# Designing a minibinder for a threonine transporter

The target was a protein from Pseudomonadota annotated as a threonine transporter, and its sequence may represent only one domain. The binding site was a largely helical surface, with nonpolar side chains bordered by polar residues and loops.

Target sequence: MSQEHKPITFNSPLEAGIRAVSILGAAYPQTYDLQRLVAFDYLLVHTGDIGGPDNLHPPTPMRSAELLVRRKLVEQSLLLMMTRDLVEREVTSEGIKYGAGENAATFLSSVSSNYLLSLKDRAVWLVENYW

Starting binder, 94 residues: SKETKEAGKKIKEILKELADILDAIKEEKSKEFNAYGDDAIDKFVDIVEHPEDTDEDVFNRQFAQLELVRFVYSKKLLKKFNKYAHKFEKAAFN

Structure prediction before any mutation:
């Protein structure tokens, strides 16, 4: 049994939340709607596909069913991060927008792993080039 | 007028009921956060205890969740995390 399945939580709502906080932290004080955040969630870890730093995740086909699953995951993750003041939701004339919450900068400054540092770097690149 | 004051009282009642509903939703989502956080701790304990079954990508993505959990959890909620804290810190810096 060479392929033993350990408890894997790939793309848990907490993981998606970390990506969302990274994007919103890099964009601060800008805010984004859900549609933008769903697109940026995919692009954050596939920046190599759009001329940026090497991909952090393997390629995933962008099909209608996969987009719907990603949208649900990102929306769930934003609501969870709001309970910890990592994400803030605004109701505007243009609709619901999300931004970095009060604790986002402190959390992002506390990260130390190469993976999280790479997410932060890619979030800055993504926001600066495609905002 | 009497009608205006009665409408004002009804509006205040509606706003209080909405606030209570919003508080309950926030409480439910906070408990959901903790459930995912506890699951992340349990899964990472398994990874640390069986490192031969884990690749670098699995480790890194699971550890990212622990950095979040450590940032947001109270001391009471971190008891299990703290039992294994030295193993988690060693894994993060090696």
């Amino acid at each position: 049994m060479s392929q033993e399945h350990k408890p894997i939580t790939f793309n848990s709502p907490l993981e998606a939340g970390i990506r969302a906080v990274s994007i919103l932290g890099a964009a601060y004080p800008q805010t984004y709607d859900l549609q933008r955040l769903v697109a940026f969630d995919y692009l954050l870890v596939h920046t190599g596909d759009i001329g940026g730093p090497d991909n952090l995740h393997p390629p995933t086909p962008m099909r209608s069913a996969e987009l719907l699953v990603r949208r649900k995951l990102v929306e769930q993750s934003l609501l969870l991060m709001m309970t910890r003041d990592l994400v803030e939701r605004e109701v505007t004339s243009e609709g619901i927008k999300y931004g970095a919450g009060e604790n986002a900068a402190t959390f992002l400054s506390s990260v130390s792993s190469n993976y999280l540092l790479s997410l932060k770097d890619r979030a800055v690149w993504l926001v600066e080039n495609y905002w | 007028s009497k009608e205006t004051k009665e409408a004002g009282k009804k509006i205040k009642e509606i706003l209080k009921e909405l606030a209570d509903i919003l508080d309950a939703i926030k409480e439910e989502k906070s408990k959901e956060f903790n459930a995912y956080g506890d699951d992340a701790i349990d899964k990472f304990v398994d990874i640390v205890e069986h490192p031969e079954d884990t690749d670098e990508d699995v480790f890194n993505r699971q550890f990212a969740q622990l950095e979040l959990v450590r940032f947001v959890y109270s001391k009471k909620l971190l008891k299990k995390f703290n039992k294994y804290a030295h193993k988690f810190e060693k894994a993060a810096f090696n």

In the starting complex, binder helix 2 lay against target Pro13, Leu14, Gln76, Leu80 and Arg84. Helix 3 covered target Ile18, Met81 and Phe107 and reached the stretch from Val111 to Leu116.

All structures and binding outcomes described here were computed rather than measured. Each mutant carried one or more binder substitutions and was compared with the baseline, the best design up to that point.

## 1. E32D/V58M

Per the model, E32D/V58M probably impaired recognition of the target. Binder Glu32 had hydrogen-bonded to target Gln76 and rested against Leu80, whereas the shorter aspartate lost the bond and only grazed the leucine. Binder Met58 kept valine's contact with target Phe10 but not with Ile8. Either loss could have mattered, and the starting design remained the baseline.

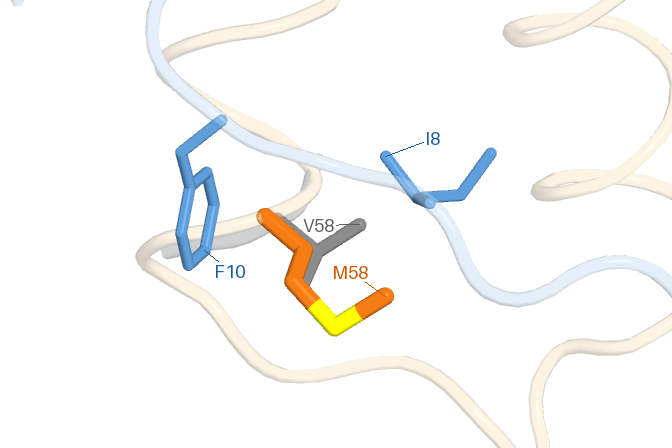
V58M beside target Ile8 and Phe10, with the old side chain in gray, the new one in orange and target residues in blue. The close-ups each come from a single predicted structure, whose polar contacts are dashed; the text goes by what most predictions agree on, which may be fewer bonds.

## 2. Y36L/H50N

With Y36L/H50N in place, predicted binding was much weaker than for the baseline. Binder Leu36 still met target Pro13 and Leu14, but lacked tyrosine's contact with Leu80 and its hydrogen bond to Gln76. Binder position 50, in a loop, had no lasting target contact in either form. That made Y36L the likelier cause, although it was not tested alone.

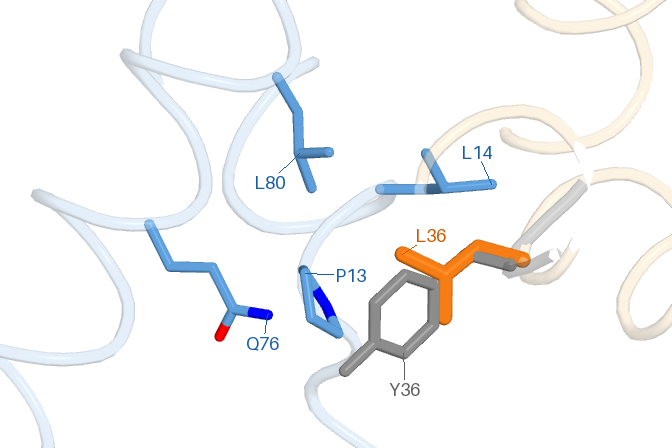
Y36L with target Pro13, Leu14, Gln76 and Leu80.

## 3. A64Y

Judged against the baseline, the A64Y mutant's modelled hold on the target was far looser. Binder Ala64, on helix 3, had nestled against target Tyr115 and Leu116. Tyrosine additionally reached target Ile18 and hydrogen-bonded to Glu15, but binder Arg61 lost touch with target His57, as did binder Glu67 with target Leu116. The ring probably crowded a close fit, outweighing the contacts it added.

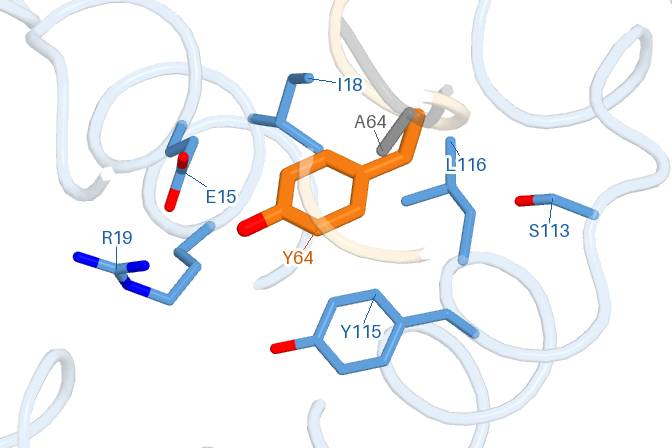
A64Y among target Glu15, Ile18, Tyr115 and Leu116.

## 4. L68F

The model indicated that L68F probably impaired recognition severely. Binder Leu68 had occupied a hydrophobic pocket formed by target Leu14, Ile18, Met81 and Phe107. The mutant could not be placed reliably on the target, so its contacts were unknown. Phenylalanine is also nonpolar, which suggested that size or shape was the problem.

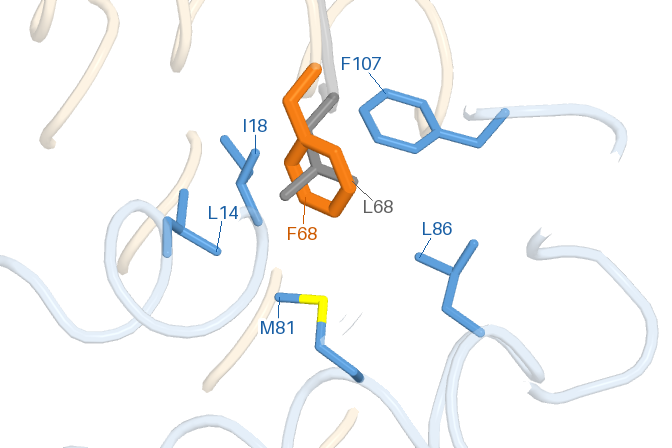
L68F with target Leu14, Ile18, Met81, Leu86 and Phe107.

## 5. N60Q/N82Q

With N60Q/N82Q in place, computed binding was stronger than for the baseline. Binder Asn60 had only brushed target Tyr115, while Gln60 lay against target Asn114 and hydrogen-bonded to its backbone. On helix 4, where Asn82 had lacked a regular partner, Gln82 bonded to target Ser112 and the backbone of Ser110.

Glutamine's extra methylene plausibly brought each amide within reach, though the two contributions were not separated. Both substitutions were carried forward.

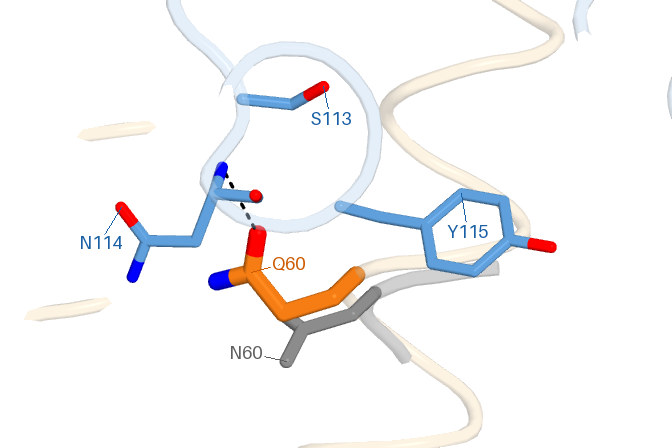
N60Q beside target Ser113, Asn114 and Tyr115.

## 6. K29F/Q60N

Relative to the new baseline, the K29F/Q60N mutant's predicted hold was much looser. Binder Lys29, on helix 2, had leaned on target Leu79 and Leu80, but phenylalanine met Arg84 instead. Shortening binder Gln60 back to asparagine removed the bond to the target's Asn114 backbone. With two regions altered together, neither could be singled out.

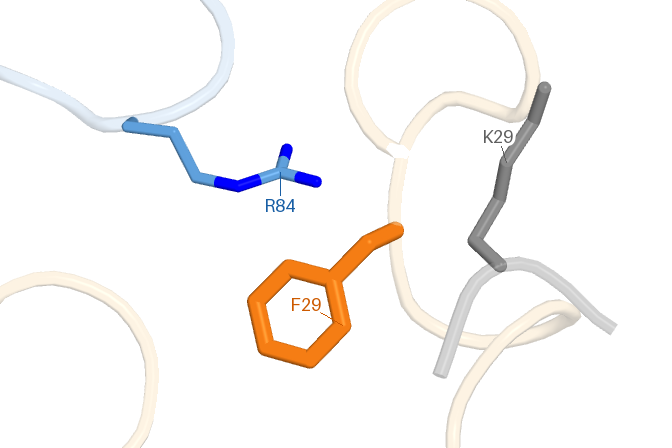
K29F near target Arg84, with the old binder overlaid on the new pose.

## 7. Y36N

Per the model, Y36N probably weakened recognition of the target. Binder Asn36 stayed against target Pro13 and Leu14 but no longer reached Gln76 or Leu80. Binder Lys26 and Ser30 also lost their packing against target Thr83, and binder Lys29 left target Leu80. In this baseline, the tyrosine may have helped to seat helix 2.

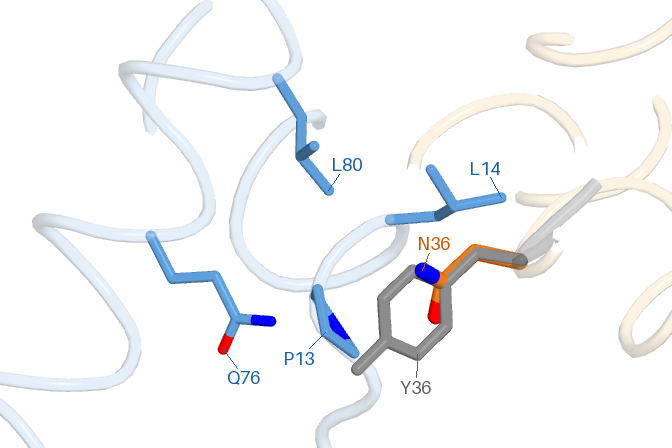
Y36N with target Pro13, Leu14, Gln76 and Leu80.

## 8. F63I/V72I

With F63I/V72I in place, binding was predicted to be far weaker than for the baseline. Binder Phe63 had covered target Ser113, which isoleucine scarcely reached. Binder Ile72 kept valine's contact with target Arg84 and added Leu86, while some packing against target Leu80 and Thr83 disappeared elsewhere. Losing the ring, adding bulk at 72, or both could have unsettled the fit.

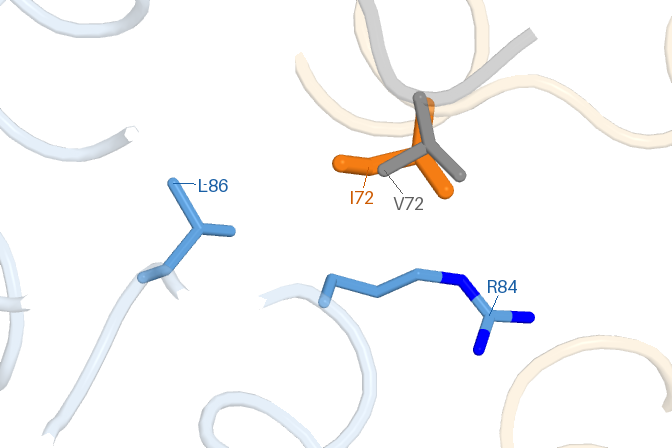
V72I beside target Arg84 and Leu86.

## 9. S30Y/Q65Y

Judged against the baseline, the S30Y/Q65Y mutant's computed hold was far looser. Binder Ser30 had hydrogen-bonded to target Arg84, and binder Gln65 had bonded to target Ser12 while lying against Glu15. No trustworthy arrangement of the new complex emerged. One or both of these polar sites may have lacked room for an aromatic ring.

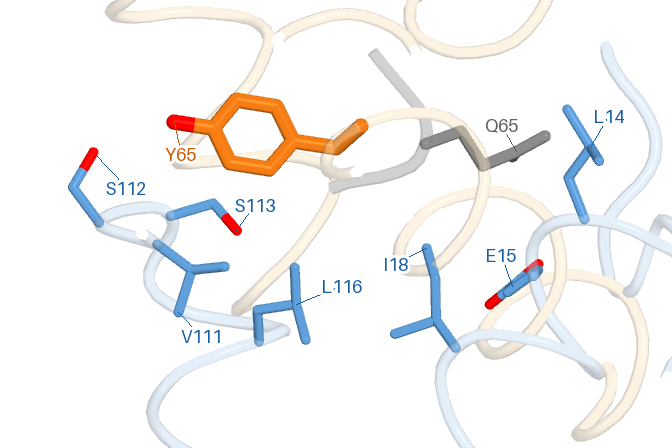
Q65Y overlaid on the earlier design's pose, near target Leu14, Glu15, Ile18 and Leu116.

## 10. K80E

According to the model, K80E probably enhanced recognition of the target. Neither lysine nor glutamate at this helix 4 position made a persistent target contact. Elsewhere, binder Tyr73 gained a hydrogen bond to target Arg84, and binder Gln65 met target Leu14. Binder Lys29 left target Leu79 and Leu80 and came close to the similarly charged Arg84.

The charge reversal may have acted indirectly, through the binder's fold or overall electrostatics, but the contacts did not establish how. K80E joined N60Q/N82Q in the baseline.

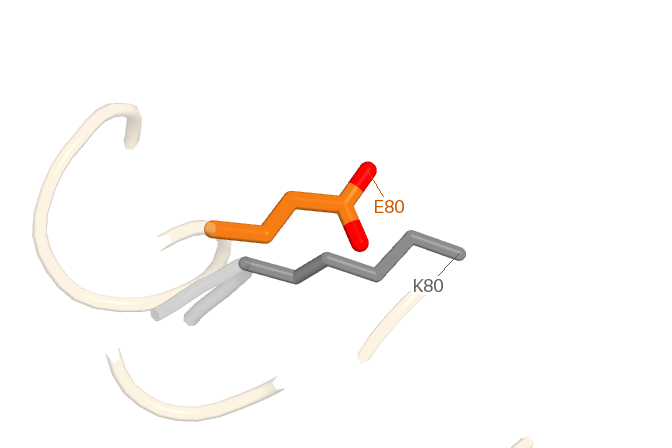
K80E, with no target residue near enough to be drawn.

## 11. K29F/Y36N

With K29F/Y36N in place, modelled binding was much weaker than for the updated baseline. Binder Phe29 settled against target Arg84, removing the close approach of like charges, but that arginine lost its hydrogen bonds to binder Ser30 and Tyr73. Binder Asn36 also lacked tyrosine's bond to target Gln76. Any relief from repulsion seemed too small to repay these losses.

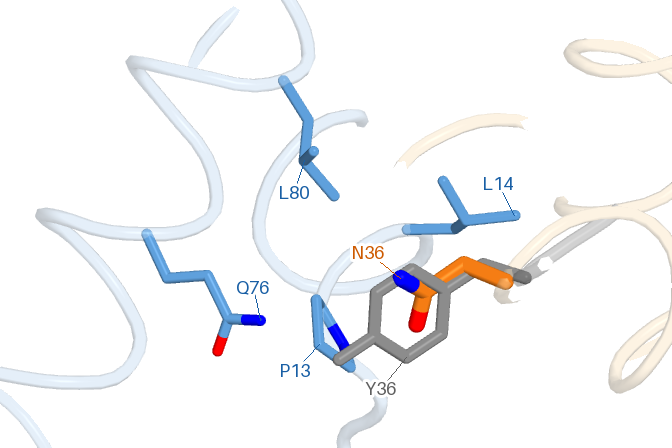
Y36N beside target Pro13, Leu14, Gln76 and Leu80.

## 12. Y36N/D55S

Compared with the baseline, the Y36N/D55S mutant's predicted hold was neither firmer nor looser. Binder Asn36 again kept target Pro13 and Leu14 while losing Gln76, and binder loop position 55 remained without a stable partner. New packing of binder Lys43 against target Ile8, and of binder Val58 against target Ile8 and Phe10, may have compensated. The baseline was retained.

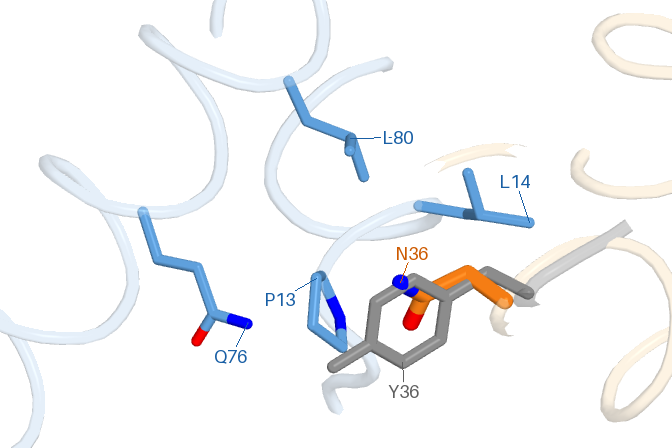
Y36N near target Pro13, Leu14, Gln76 and Leu80.

## 13. Y36N

Per the model, Y36N alone probably left recognition of the target intact. The hydrogen bond to target Gln76 disappeared, but binder Val58 and Arg61 gained contact with target Phe10, and Val58 also reached target Ile8. The substitution was not kept.

The same change had been unfavorable in mutant 7, before K80E was present. Its predicted cost therefore depended on the rest of the binder.

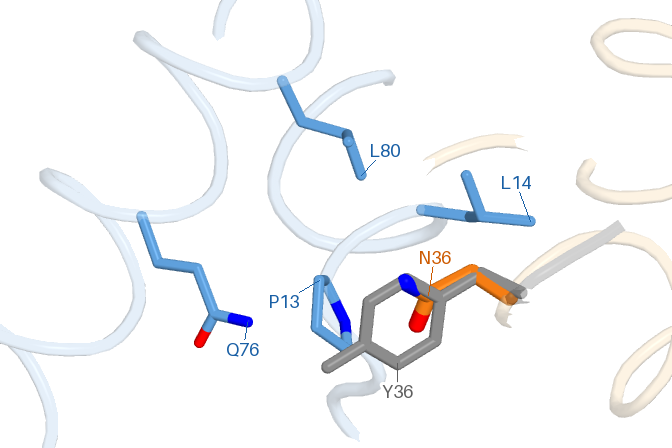
Y36N shown with target Pro13, Leu14, Gln76 and Leu80.

## 14. K29F/Q60N

With K29F/Q60N in place, expected binding was far weaker than for the baseline. This time binder Asn60 preserved the backbone bond to target Asn114, though not glutamine's packing there. Binder Phe29 again lay against target Arg84, which lost its bond to binder Ser30. Since adding K29F to Y36N had also been costly (mutant 11 versus 13), the phenylalanine probably contributed here.

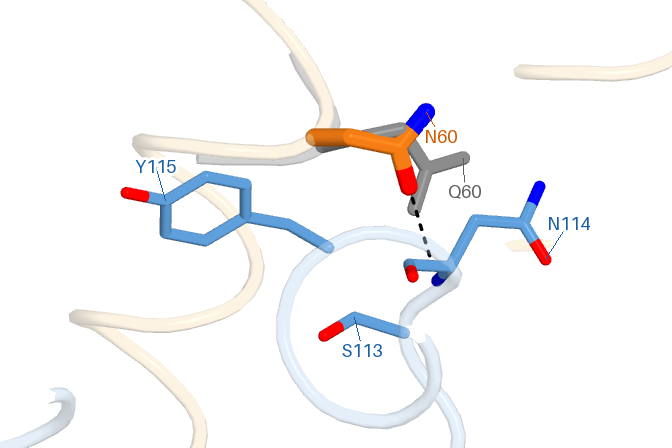
Q60N beside target Ser113, Asn114 and Tyr115.

## 15. E17K/K29F

Judged against the baseline, the E17K/K29F mutant's modelled hold was looser. Binder position 17, on helix 1, made no sustained target contact before or after. Binder Phe29 now rested on target Leu79 and Leu80, while target Arg84 lost its bond to binder Tyr73 and gained one to binder Asn34. Nonpolar neighbors should suit a phenyl ring, so the contacts did not clearly explain the decline, and the charge reversal may have played a part.

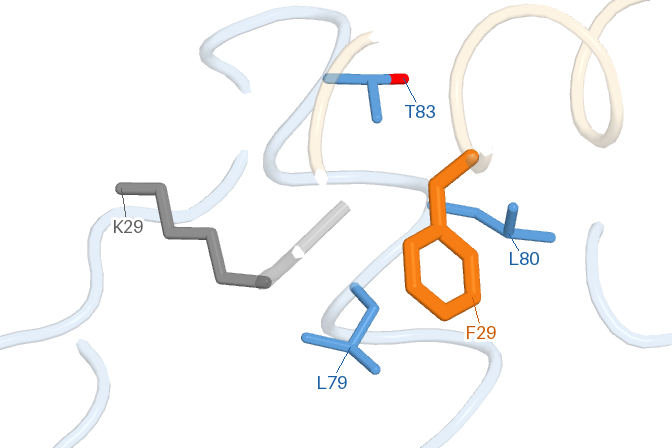
K29F near target Leu79, Leu80 and Thr83, with the old binder overlaid on the new pose.

## 16. K29P

The model suggested that K29P probably impaired recognition. Binder Pro29 touched target Thr83 and removed the positive charge beside Arg84, but binder Phe33 lost contact with target Leu80. Proline restricts the backbone and has no amide hydrogen to donate, so it may have altered how helix 2 sat.

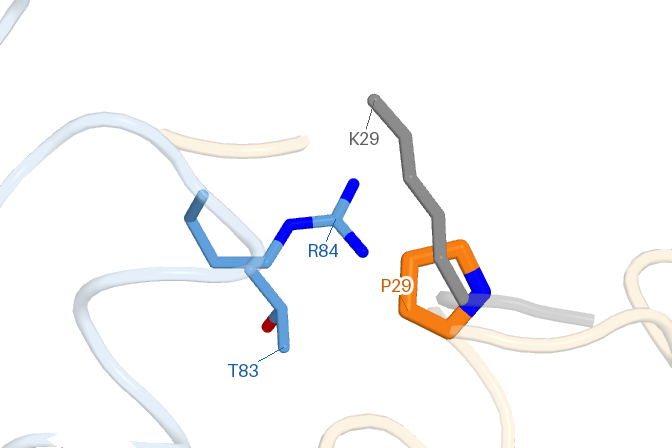
K29P with target Thr83 and Arg84.

## 17. D57L/A64L

With D57L/A64L in place, computed binding was much weaker than for the baseline. Binder Leu57 reached target His57 and Tyr115, where aspartate had made no regular contact, and binder Leu64 added target Ile18 to alanine's partners. Meanwhile, binder Gln60 lost its packing and bond with target Asn114 and met Tyr115 instead. Crowding at 64 would agree with A64Y, although D57L could also have displaced the glutamine.

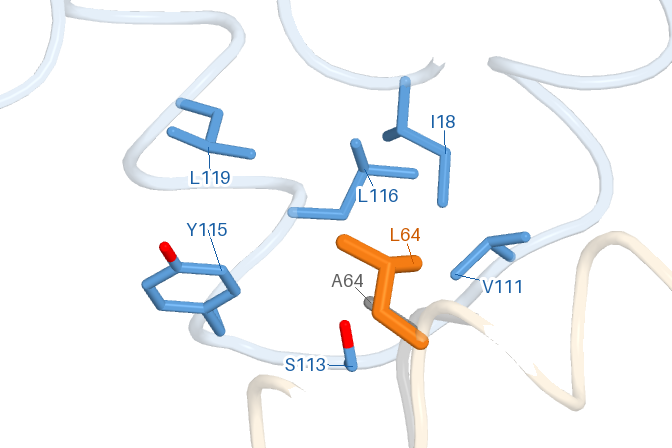
A64L among target Ile18, Val111, Tyr115, Leu116 and Leu119.

## 18. D55E/L68K

Against the baseline, the D55E/L68K mutant's predicted hold was far looser. The model found no dependable placement for it. Binder Asp55 had not engaged the target consistently, whereas binder Leu68 had filled the target's hydrophobic pocket. Burying a charged lysine among nonpolar residues is costly, making L68K the more plausible cause.

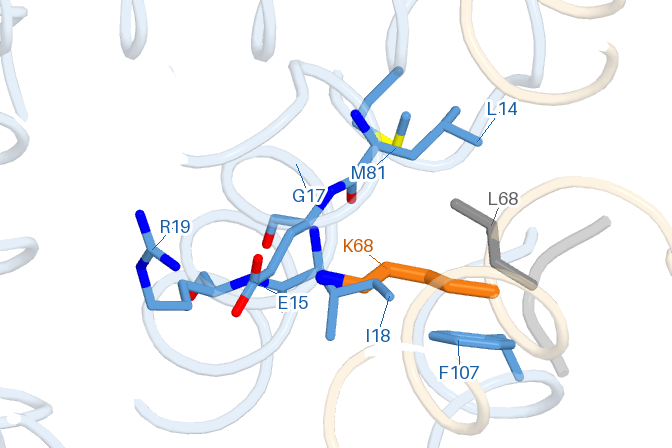
L68K overlaid on the earlier design's pose, among target Leu14, Ile18, Met81 and Phe107.

## 19. Y36L/F88Y

Per the model, Y36L/F88Y probably impaired recognition of the target. Binder Leu36 retained target Pro13 and Leu14 but could not hydrogen-bond to Gln76. Binder position 88, on helix 4, had no lasting target contact with either ring. Asparagine at 36 had lost the same bond without penalty on this baseline, so that loss alone did not explain the result.

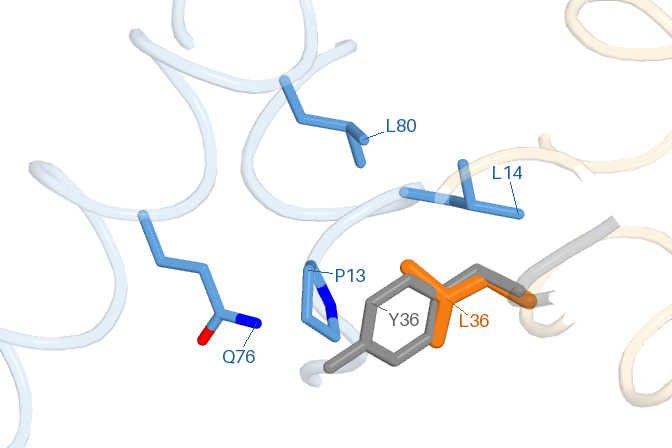
Y36L beside target Pro13, Leu14, Gln76 and Leu80.

## The resulting design

The best design was mutant 10, carrying N60Q/K80E/N82Q. Its predicted binding was much stronger than that of the starting design, and its interface was modelled with confidence.

Final sequence: SKETKEAGKKIKEILKELADILDAIKEEKSKEFNAYGDDAIDKFVDIVEHPEDTDEDVFQRQFAQLELVRFVYSKKLLKEFQKYAHKFEKAAFN

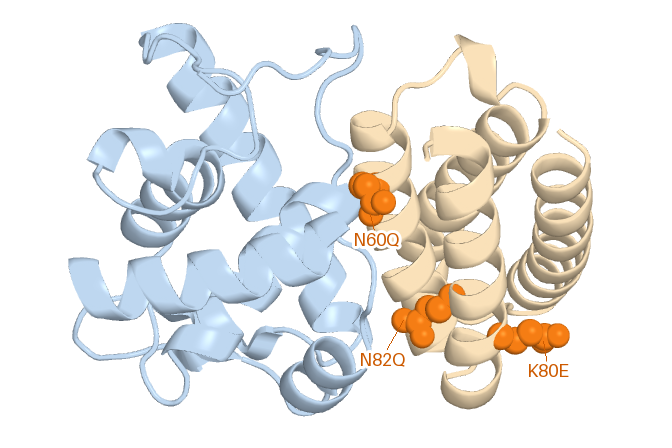
The whole final complex, with the target in pale blue, the binder in pale orange and the side chains changed by N60Q/K80E/N82Q as orange spheres.

## What this target wants from a binder

The predictions favored a closely fitted helix 3, with Leu68 in the pocket of target Leu14, Ile18, Met81 and Phe107, and a small Ala64 against target Tyr115 and Leu116. Binder Phe33 and Phe71 extended the nonpolar surface, and binder Glu67 bonded to target Ser112 and Ser113, although these three binder positions were never varied.

Around that core, the model preferred polar side chains long enough to reach the target backbone, with Gln60 and Gln82 together engaging the stretch from target Ser110 to Asn114. The best design also offered Ser30 and Tyr73 as hydrogen-bond partners for target Arg84, and Gln65 for target Ser12. Glutamate was favored over lysine at binder position 80 despite lacking a direct contact, and with it present, Tyr36 could give way to asparagine.

The predictions argued against bulk at binder position 64, phenylalanine or lysine at 68, and phenylalanine or proline at 29. Y36L, E32D/V58M, F63I/V72I and S30Y/Q65Y also looked unfavorable, though that evidence came only from paired substitutions.